User: The target is the B5 domain of the phenylalanine–tRNA ligase beta subunit from Anaplasma marginale: SEGRVISFNPDSVGVIGSVEIEREEILRILTALGFDVNADKDRQWEVSVPSWRLADVRSSFDVVEEVLRMHGYDKVQE

My starting antibody Fv is: VH: EVQLVESGGGLIQPGGSLRLSCAASGFTFSSDTMSWVRQAPGKGLEWVSVIFYRGATNYADSVKGRFTISRDNSKNTLYLQMSSLRAEDTAVYYCARDYYGTFDYWGQGTMVTVSS VL: DIQMTQSPFTLSASVGDRVTITCRASQSVYNFLNWYQQKPGKAPKLLIYAASSLQSGVPSRFSGSESGTDFTLTISSLQPEDFATYYCQQNLYDPYTFGQGTKVEIK

Computed backbone of the complex, before any changes:
Amino acid sequence: SEGRVISFNPDSVGVIGSVEIEREEILRILTALGFDVNADKDRQWEVSVPSWRLADVRSSFDVVEEVLRMHGYDKVQE
Amino acid sequence: EVQLVESGGGLIQPGGSLRLSCAASGFTFSSDTMSWVRQAPGKGLEWVSVIFYRGATNYADSVKGRFTISRDNSKNTLYLQMSSLRAEDTAVYYCARDYYGTFDYWGQGTMVTVSS
Amino acid sequence: DIQMTQSPFTLSASVGDRVTITCRASQSVYNFLNWYQQKPGKAPKLLIYAASSLQSGVPSRFSGSESGTDFTLTISSLQPEDFATYYCQQNLYDPYTFGQGTKVEIK
């Protein structure tokens, strides 16, 4: 198949974004954005990239950016 | 004790095919992501391919379409099927346990020489 | 691809010396930087992950630090068994990339 799976440590979101975010929220955000996430293993998630995102989501950094963008949007909402 | 033992290297002509094996012990192989990393003689290290514990794969651009990574969890064995080999594929090939792109355990390597 | 540039390429030092090896990433990799030791004829061995975290079983004379895109591996008191080539490697961007290596020679 032509899909892409990214090895993802959810703790990376806090490191890169300098934020505290619950793993459950990271999972919720990624699922809502269309990613298929296998979070069975504590720090070793598999993030399957949907076909329409293959051109722009290629690395764990891209996954972190998706979460941070959505997290920032949610925090702006009052 | 974690052990990774590669085999199957050798001398092969350009355009040829070769299958490398990596026997794993001392950890739950079926639950871990594994990678191949190579090192050309006198050169640095280059990541080649990864296979996730659930079977998804990815490849370096330089080998995509020519190499196939696979695993047999019942035999605790990782494989790299190499075809259309080129001189620039000459390297020691290491199998490694892949923890988020950190390679915490490595085998001893097996040498592949592609030469006329 | 992210280029990892190490310096120096070769370093000669005496037993007991403090040794510093640097690695520069072509763009920010945050703390997603590993250090490996490779002795002649042997596989690489993980020393440091996450820029500064010491892998289990690695002597405490090894340490890592970061400043922006510059990363440093320090050996506080060089031992005879530390003769080796050292590689940095980033694991944030696909493909994972390694530095070209720094060979440490015992004087």
């Amino acid at each position: 198949s032509e899909g892409r799976v990214i090895s993802f440590n959810p703790d990376s979101v806090g490191v890169i974004g300098s934020v505290e975010i619950e793993r459950e929220e990271i999972l919720r955000i990624l699922t809502a954005l269309g990613f298929d996430v296998n979070a069975d293993k504590d720090r070793q998630w598999e993030v399957s990239v949907p076909s329409w995102r293959l051109a722009d989501v290629r690395s764990s950094f891209d996954v972190v950016e998706e979460v941070l963008r959505m997290h920032g949007y949610d925090k702006v909402q009052e | 004790e974690v052990q990774l033992v590669e085999s199957g290297g050798g001398l092969i002509q350009p355009g040829g095919s070769l299958r490398l094996s990596c026997a794993a012990s001392g950890f739950t192989f079926s639950s871990d992501t594994m990678s191949w990393v190579r090192q050309a003689p006198g050169k640095g290290l280059e990541w080649v391919s990864v296979i996730f514990y659930r079977g998804a794969t990815n490849y370096a651009d330089s080998v995509k379409g020519r190499f196939t990574i696979s695993r047999d969890n019942s035999k605790n064995t990782l494989y790299l099927q190499m075809s259309s080999l080129r001189a620039e594929d000459t390297a020691v090939y290491y199998c490694a346990r892949d923890y988020y792109g950190t390679f915490d355990y490595w085998g001893q390597g097996t040498m592949v020489t592609v030469s006329s | 691809d992210i280029q990892m540039t190490q310096s120096p390429f070769t370093l000669s030092a005496s037993v007991g010396d403090r040794v510093t090896i640097t690695c520069r990433a072509s763009q920010s990799v945050y703390n997603f930087l590993n250090w490996y030791q490779q002795k002649p004829g042997k596989a690489p061995k993980l020393l440091i992950y996450a820029a500064s975290s010491l892998q289990s079983g690695v002597p405490s004379r090894f340490s890592g630090s970061e400043s922006g895109t510059d990363f440093t591996l320090t050996i506080s008191s060089l031992q005879p068994e530390d003769f080796a080539t050292y590689y940095c490697q980033q694991n944030l961007y696909d493909p994972y990339t390694f530095g070209q290596g720094t060979k440490v020679e015992i004087k």

How does it sit?

Expert: All structures and binding effects here are computed predictions, not measurements. Numbering runs sequentially along each chain.

Heavy F52 lies against target strand residues V5, I6, S7 and E46, while heavy Y53 and R54 hydrogen-bond to target N38. Heavy Y100 meets target loop residues N9, R43 and Q44. Light Y30, F32, L92 and Y93 cover a largely hydrophobic helical patch around target I16 and F61.

User: In which direction do heavy Y53→R and light Y30→I push binding?

Expert: Sharply downward, by prediction. In the parent, heavy Y53 touches target N38, K41 and E46, and light Y30 covers target I16 and F61. The mutant loses both rings and cannot be placed reliably.

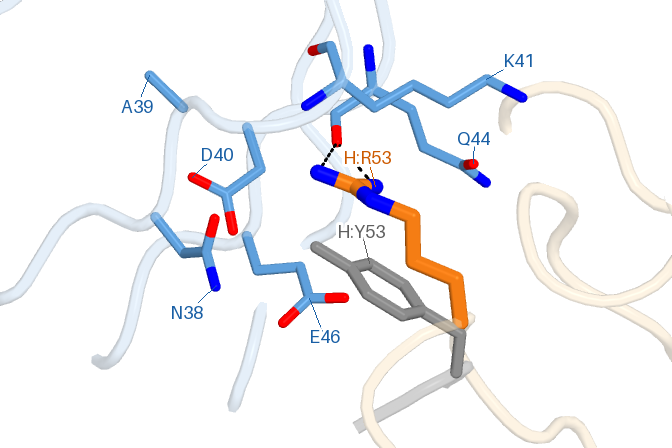
Heavy Y53→R near target N38, K41 and E46, with the old side chain gray, the new orange and the target blue. These views use one predicted model apiece and draw its polar contacts as dashes; the text counts only contacts that most of the models share.

User: Are heavy S31→N and light F32→Y deleterious?

Expert: Yes, predicted binding falls. Heavy S31's backbone bonds to target K41, and light F32 rests on target S12, V15 and I16. A hydroxyl may suit that greasy patch poorly, but the new contacts are uncertain.

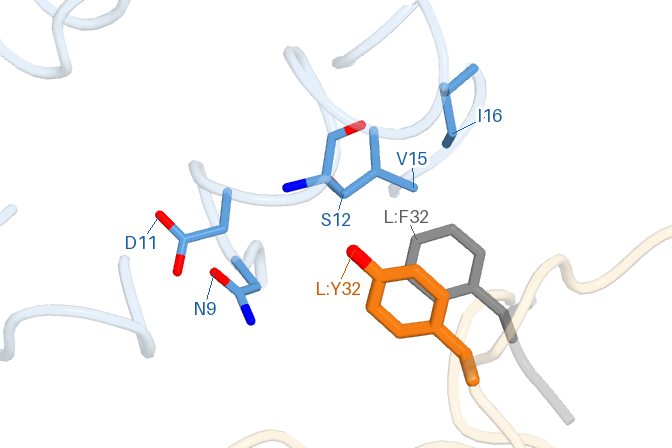
Light F32→Y near target S12, V15 and I16.

User: Would heavy Y53→F with light F32→P be an upgrade?

Expert: No, a large predicted downgrade, with no dependable pose. Phenylalanine lacks a hydroxyl to offer target N38, while proline removes the aromatic ring from target V15 and I16 and may distort CDR-L1.

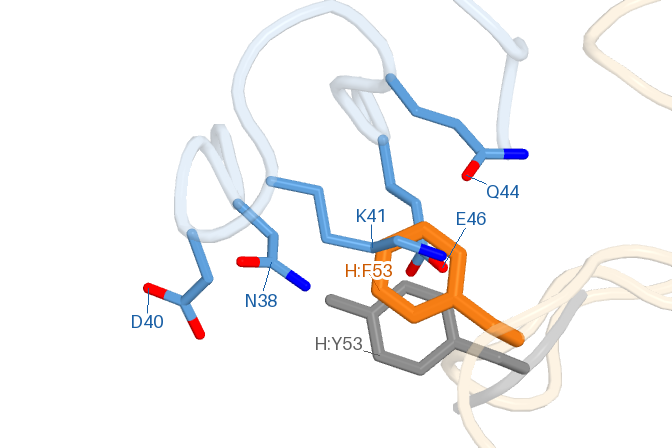
Heavy Y53→F, overlaid on the parent's pose, near target N38 and E46.

User: Where do heavy Y99→P and light L92→T send binding?

Expert: Far downward, as modelled. Heavy Y99 only grazes target R43, but light L92 nestles against target I16 and F61. Threonine may cover them less well, and proline may bend CDR-H3; the mutant's placement is unresolved.

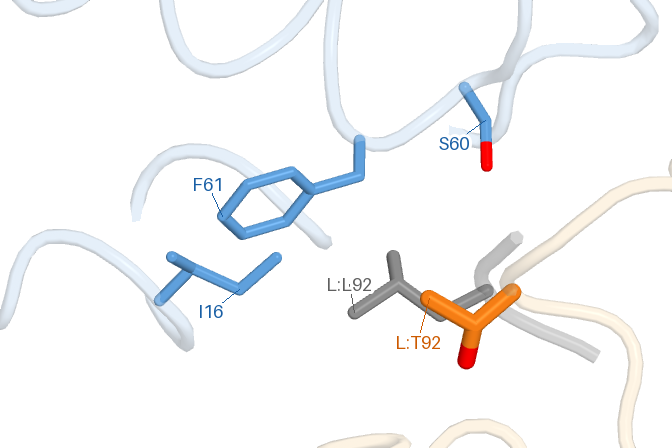
Light L92→T near target I16, S60 and F61.

User: Do heavy A56→S and light L33→V harm binding?

Expert: No, they are predicted to help, and this mutant becomes the parent. Heavy position 56 touches target V5 before and after, and light position 33 makes no lasting contact, so these contacts leave the gain unexplained.

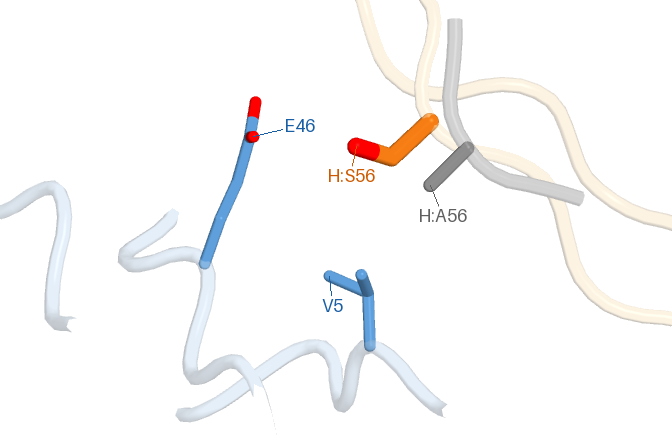
Heavy A56→S near target V5 and E46.

User: Suppose someone swaps in heavy F52→K and Y53→H. An upgrade?

Expert: No, a steep predicted downgrade. Heavy F52 spans target V5, I6, S7 and E46, and heavy Y53 bonds to target D40 in this parent. Burying lysine's charge could be costly, though no trustworthy pose emerges.

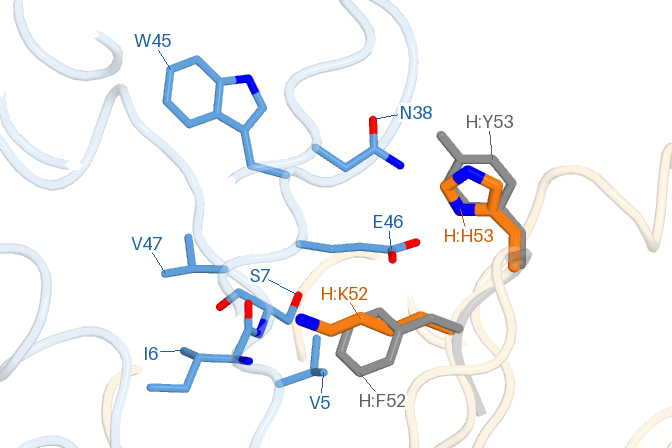
Heavy F52→K and Y53→H, overlaid on the parent's pose, near target V5, S7 and E46.

User: Which way do heavy R54→S and D98→Y move binding?

Expert: Downward, in the prediction. Serine hydrogen-bonds to target E46 but gives up arginine's salt bridge to target D40. Tyrosine trades a backbone bond to target Q44 for packing against it and S7. Heavy Y100 also loses its hold on target F8 and N9.

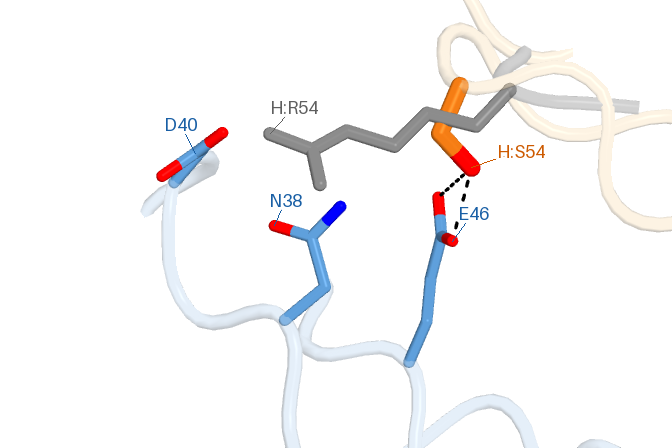
Heavy R54→S near target N38, D40 and E46.

User: Is heavy Y53→K with light Y93→E deleterious?

Expert: Yes, it is expected to be. Lysine bonds to target N38 and Q44 instead of D40, while glutamate meets target S59 instead of F61. Light F32 also leaves target V15, so the new polar contacts may not repay the lost hydrophobic ones.

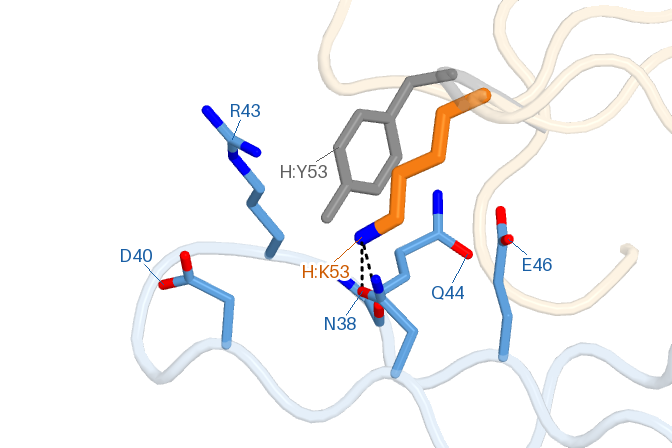
Heavy Y53→K near target N38, D40 and Q44.

User: Would light Y30→F and F32→L improve things?

Expert: No, predicted binding is much worse, and the pose is uncertain. The original rings cover target S12, V15, I16 and F61. Both replacements are hydrophobic, suggesting that shape or the tyrosine hydroxyl also matters.

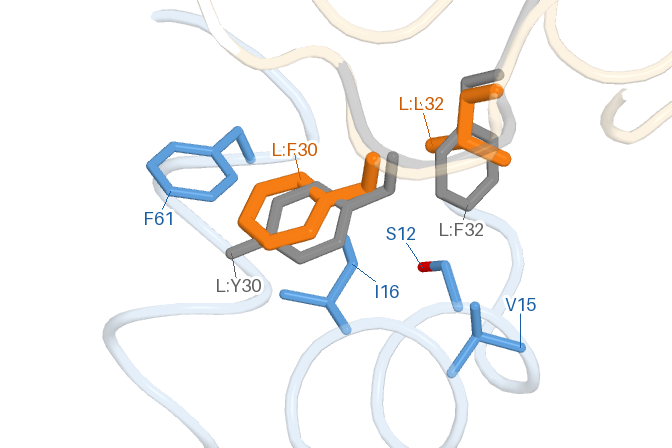
Light Y30→F and F32→L near target V15, I16 and F61.

User: In which direction do heavy Y99→W and light Y93→S push binding?

Expert: Downward, as computed. Tryptophan lies more fully against target R43 and Q44, but serine abandons target F61, and light L92 slips off target I16. The light-chain losses may outweigh the added contact.

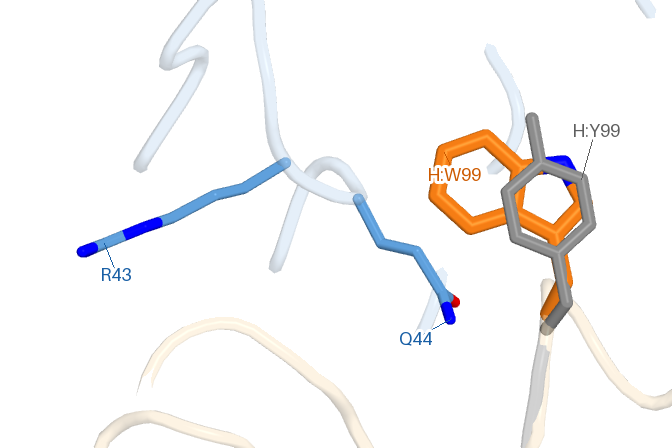
Heavy Y99→W near target R43 and Q44.

User: Are light V29→T and N91→D harmful?

Expert: Yes, severely, by prediction, leaving no reliable pose. Light V29 has no stable target contact, and light N91 merely brushes target S60. Direct contacts explain little; these residues may support the loops.

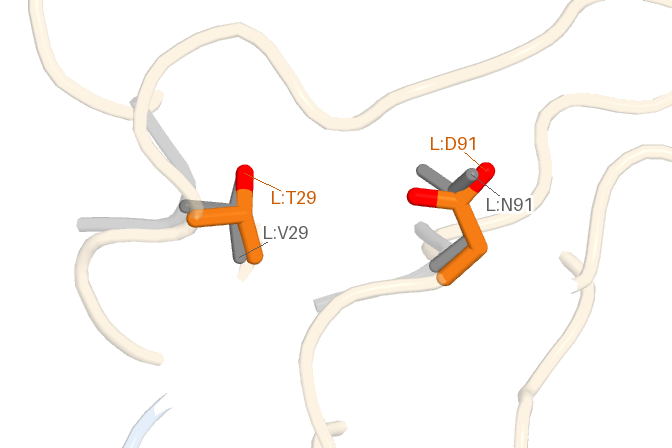
Light V29→T and N91→D, with no target residue close enough to draw.

User: Would heavy S56→Q with D98→G be an upgrade?

Expert: No, a major predicted downgrade. Heavy S56 sits against target V5, and heavy D98's backbone bonds to target Q44. Glutamine might crowd its site and glycine loosen CDR-H3, but the mutant's geometry is unclear.

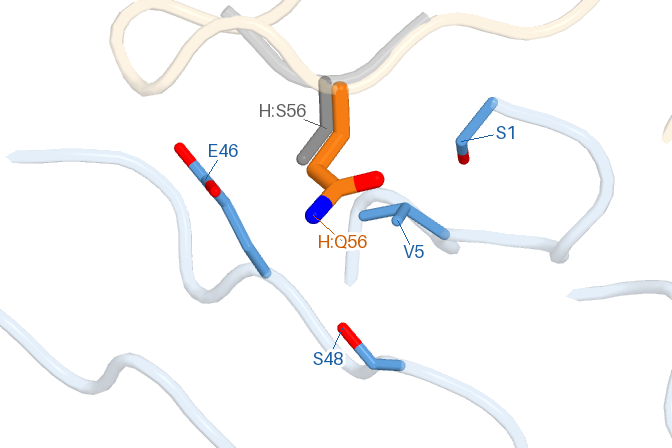
Heavy S56→Q, overlaid on the parent's pose, near target V5 and E46.

User: Where do heavy Y99→L and light L92→Y take binding?

Expert: Steeply downward, as modelled, without a credible pose. Heavy Y99 only skims target Q44, whereas light L92 fits against target I16 and F61, where tyrosine may be too bulky. Either substitution could be responsible.

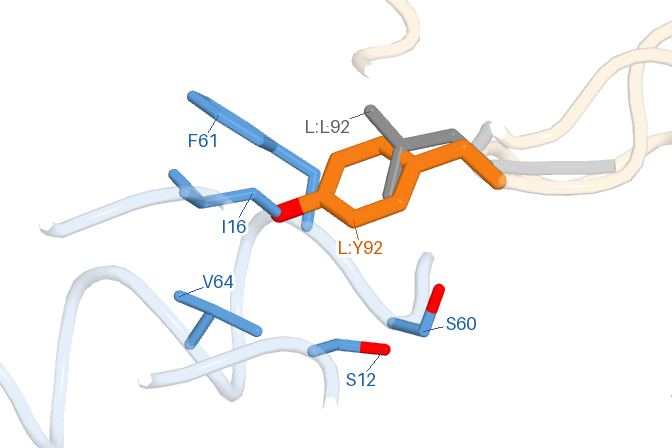
Light L92→Y, overlaid on the parent's pose, near target I16 and F61.

User: Are heavy S31→D and T33→A deleterious?

Expert: No, they are predicted to be advantageous, and both join the parent. Serine hardly reaches target R43, whereas aspartate forms a salt bridge with it. Heavy position 33 grazes target Q44 either way. Charge pairing plausibly helps, though its effect is not isolated.

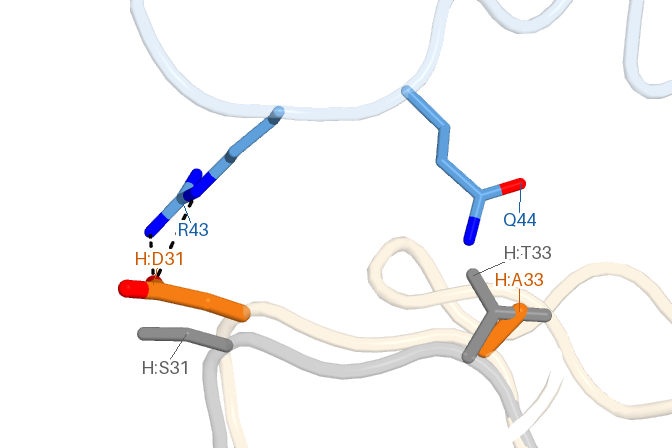
Heavy S31→D and T33→A near target R43 and Q44.

User: Suppose heavy S56→T and Y99→N go in. An upgrade?

Expert: No, a predicted downgrade. Threonine keeps the contact with target V5, but asparagine scarcely reaches target Q44, which tyrosine leans on in this parent. That lost packing may contribute.

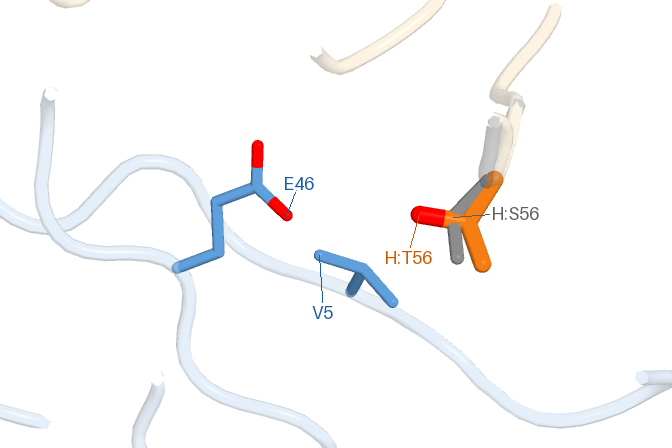
Heavy S56→T near target V5 and E46.

User: Which way do heavy F52→L and Y53→I push binding?

Expert: Upward, by prediction, making this mutant the parent. Leucine retains contact with target V5, S7 and E46. Isoleucine loses the hydrogen bond to target D40 but lies against target R43 and Q44, and heavy R54 gains a salt bridge to target E46. Smaller side chains may let CDR-H2 settle better.

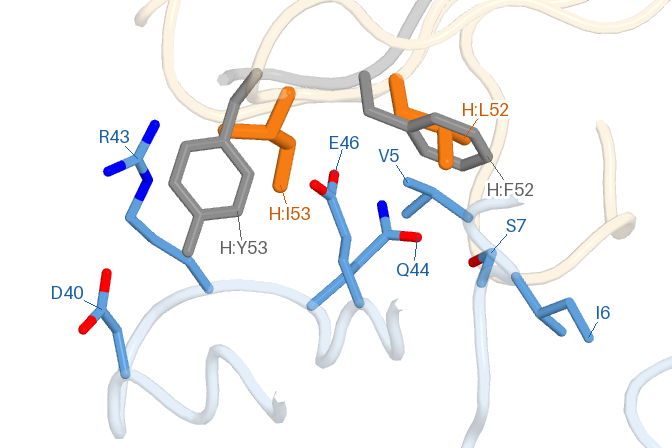
Heavy F52→L and Y53→I near target V5, S7, R43 and E46.

User: Do heavy R54→K and light Y93→V hurt binding?

Expert: Yes, modelled binding weakens. Despite its charge, lysine loses arginine's salt bridges to target D40 and E46, perhaps because it lacks the broad guanidinium group. Valine only brushes target F61, where tyrosine rests fully, and light L92 leaves target I16.

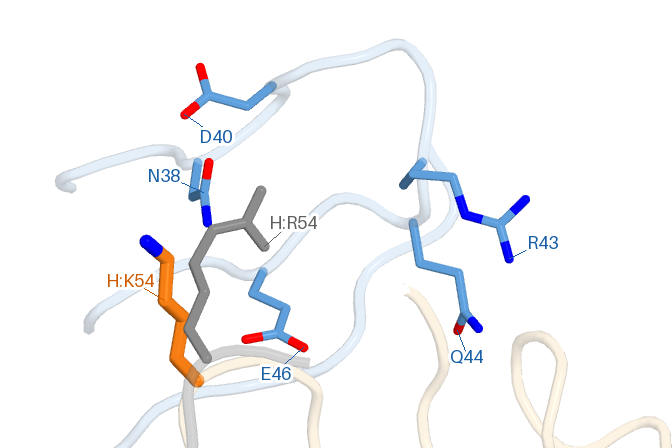
Heavy R54→K near target N38, D40 and E46.

User: Would heavy D98→Q with light D94→M be an upgrade?

Expert: No, a large predicted downgrade, with no settled pose. Heavy D98 bonds to target Q44 through its backbone, and light D94 just reaches target R58 and S59. These modest contacts do not explain the drop.

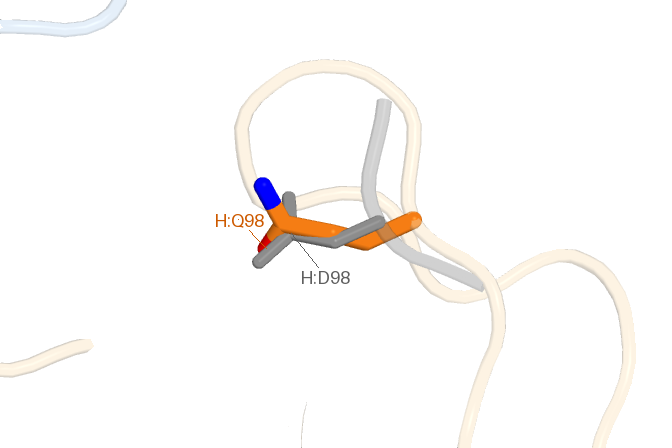
Heavy D98→Q, overlaid on the parent's pose, with no target residue close enough to draw.

User: Which design is best overall, and what does this target want?

Expert: The best carries heavy S31→D, T33→A, F52→L, Y53→I and A56→S, plus light L33→V, and is predicted to bind far better than the start: VH: EVQLVESGGGLIQPGGSLRLSCAASGFTFSDDAMSWVRQAPGKGLEWVSVILIRGSTNYADSVKGRFTISRDNSKNTLYLQMSSLRAEDTAVYYCARDYYGTFDYWGQGTMVTVSS VL: DIQMTQSPFTLSASVGDRVTITCRASQSVYNFVNWYQQKPGKAPKLLIYAASSLQSGVPSRFSGSESGTDFTLTISSLQPEDFATYYCQQNLYDPYTFGQGTKVEIK

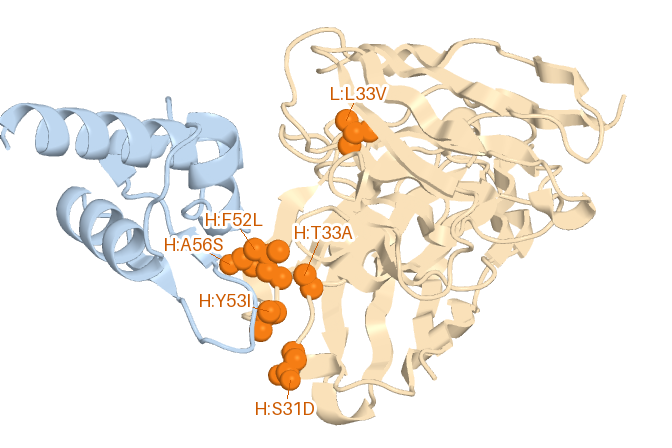
The final complex, with the target pale blue, the binder pale orange and substituted side chains as orange spheres.

On the target's strands and loops, the predictions favor complementary charges: aspartate at heavy 31 for target R43, and arginine at heavy 54 for target D40 and E46. They also favor aliphatic side chains at heavy 52 and 53, a small one at heavy 56, and keeping heavy D98, Y99 and Y100 around target Q44.

On the helical patch around target I16 and F61, they favor retaining the rings of light Y30, F32 and Y93 alongside light L92. They disfavor prolines in the contact loops, positive charges at heavy 52 and 53, and losing the ring at light 93. Because the substitutions come in pairs, each single-position preference remains an inference.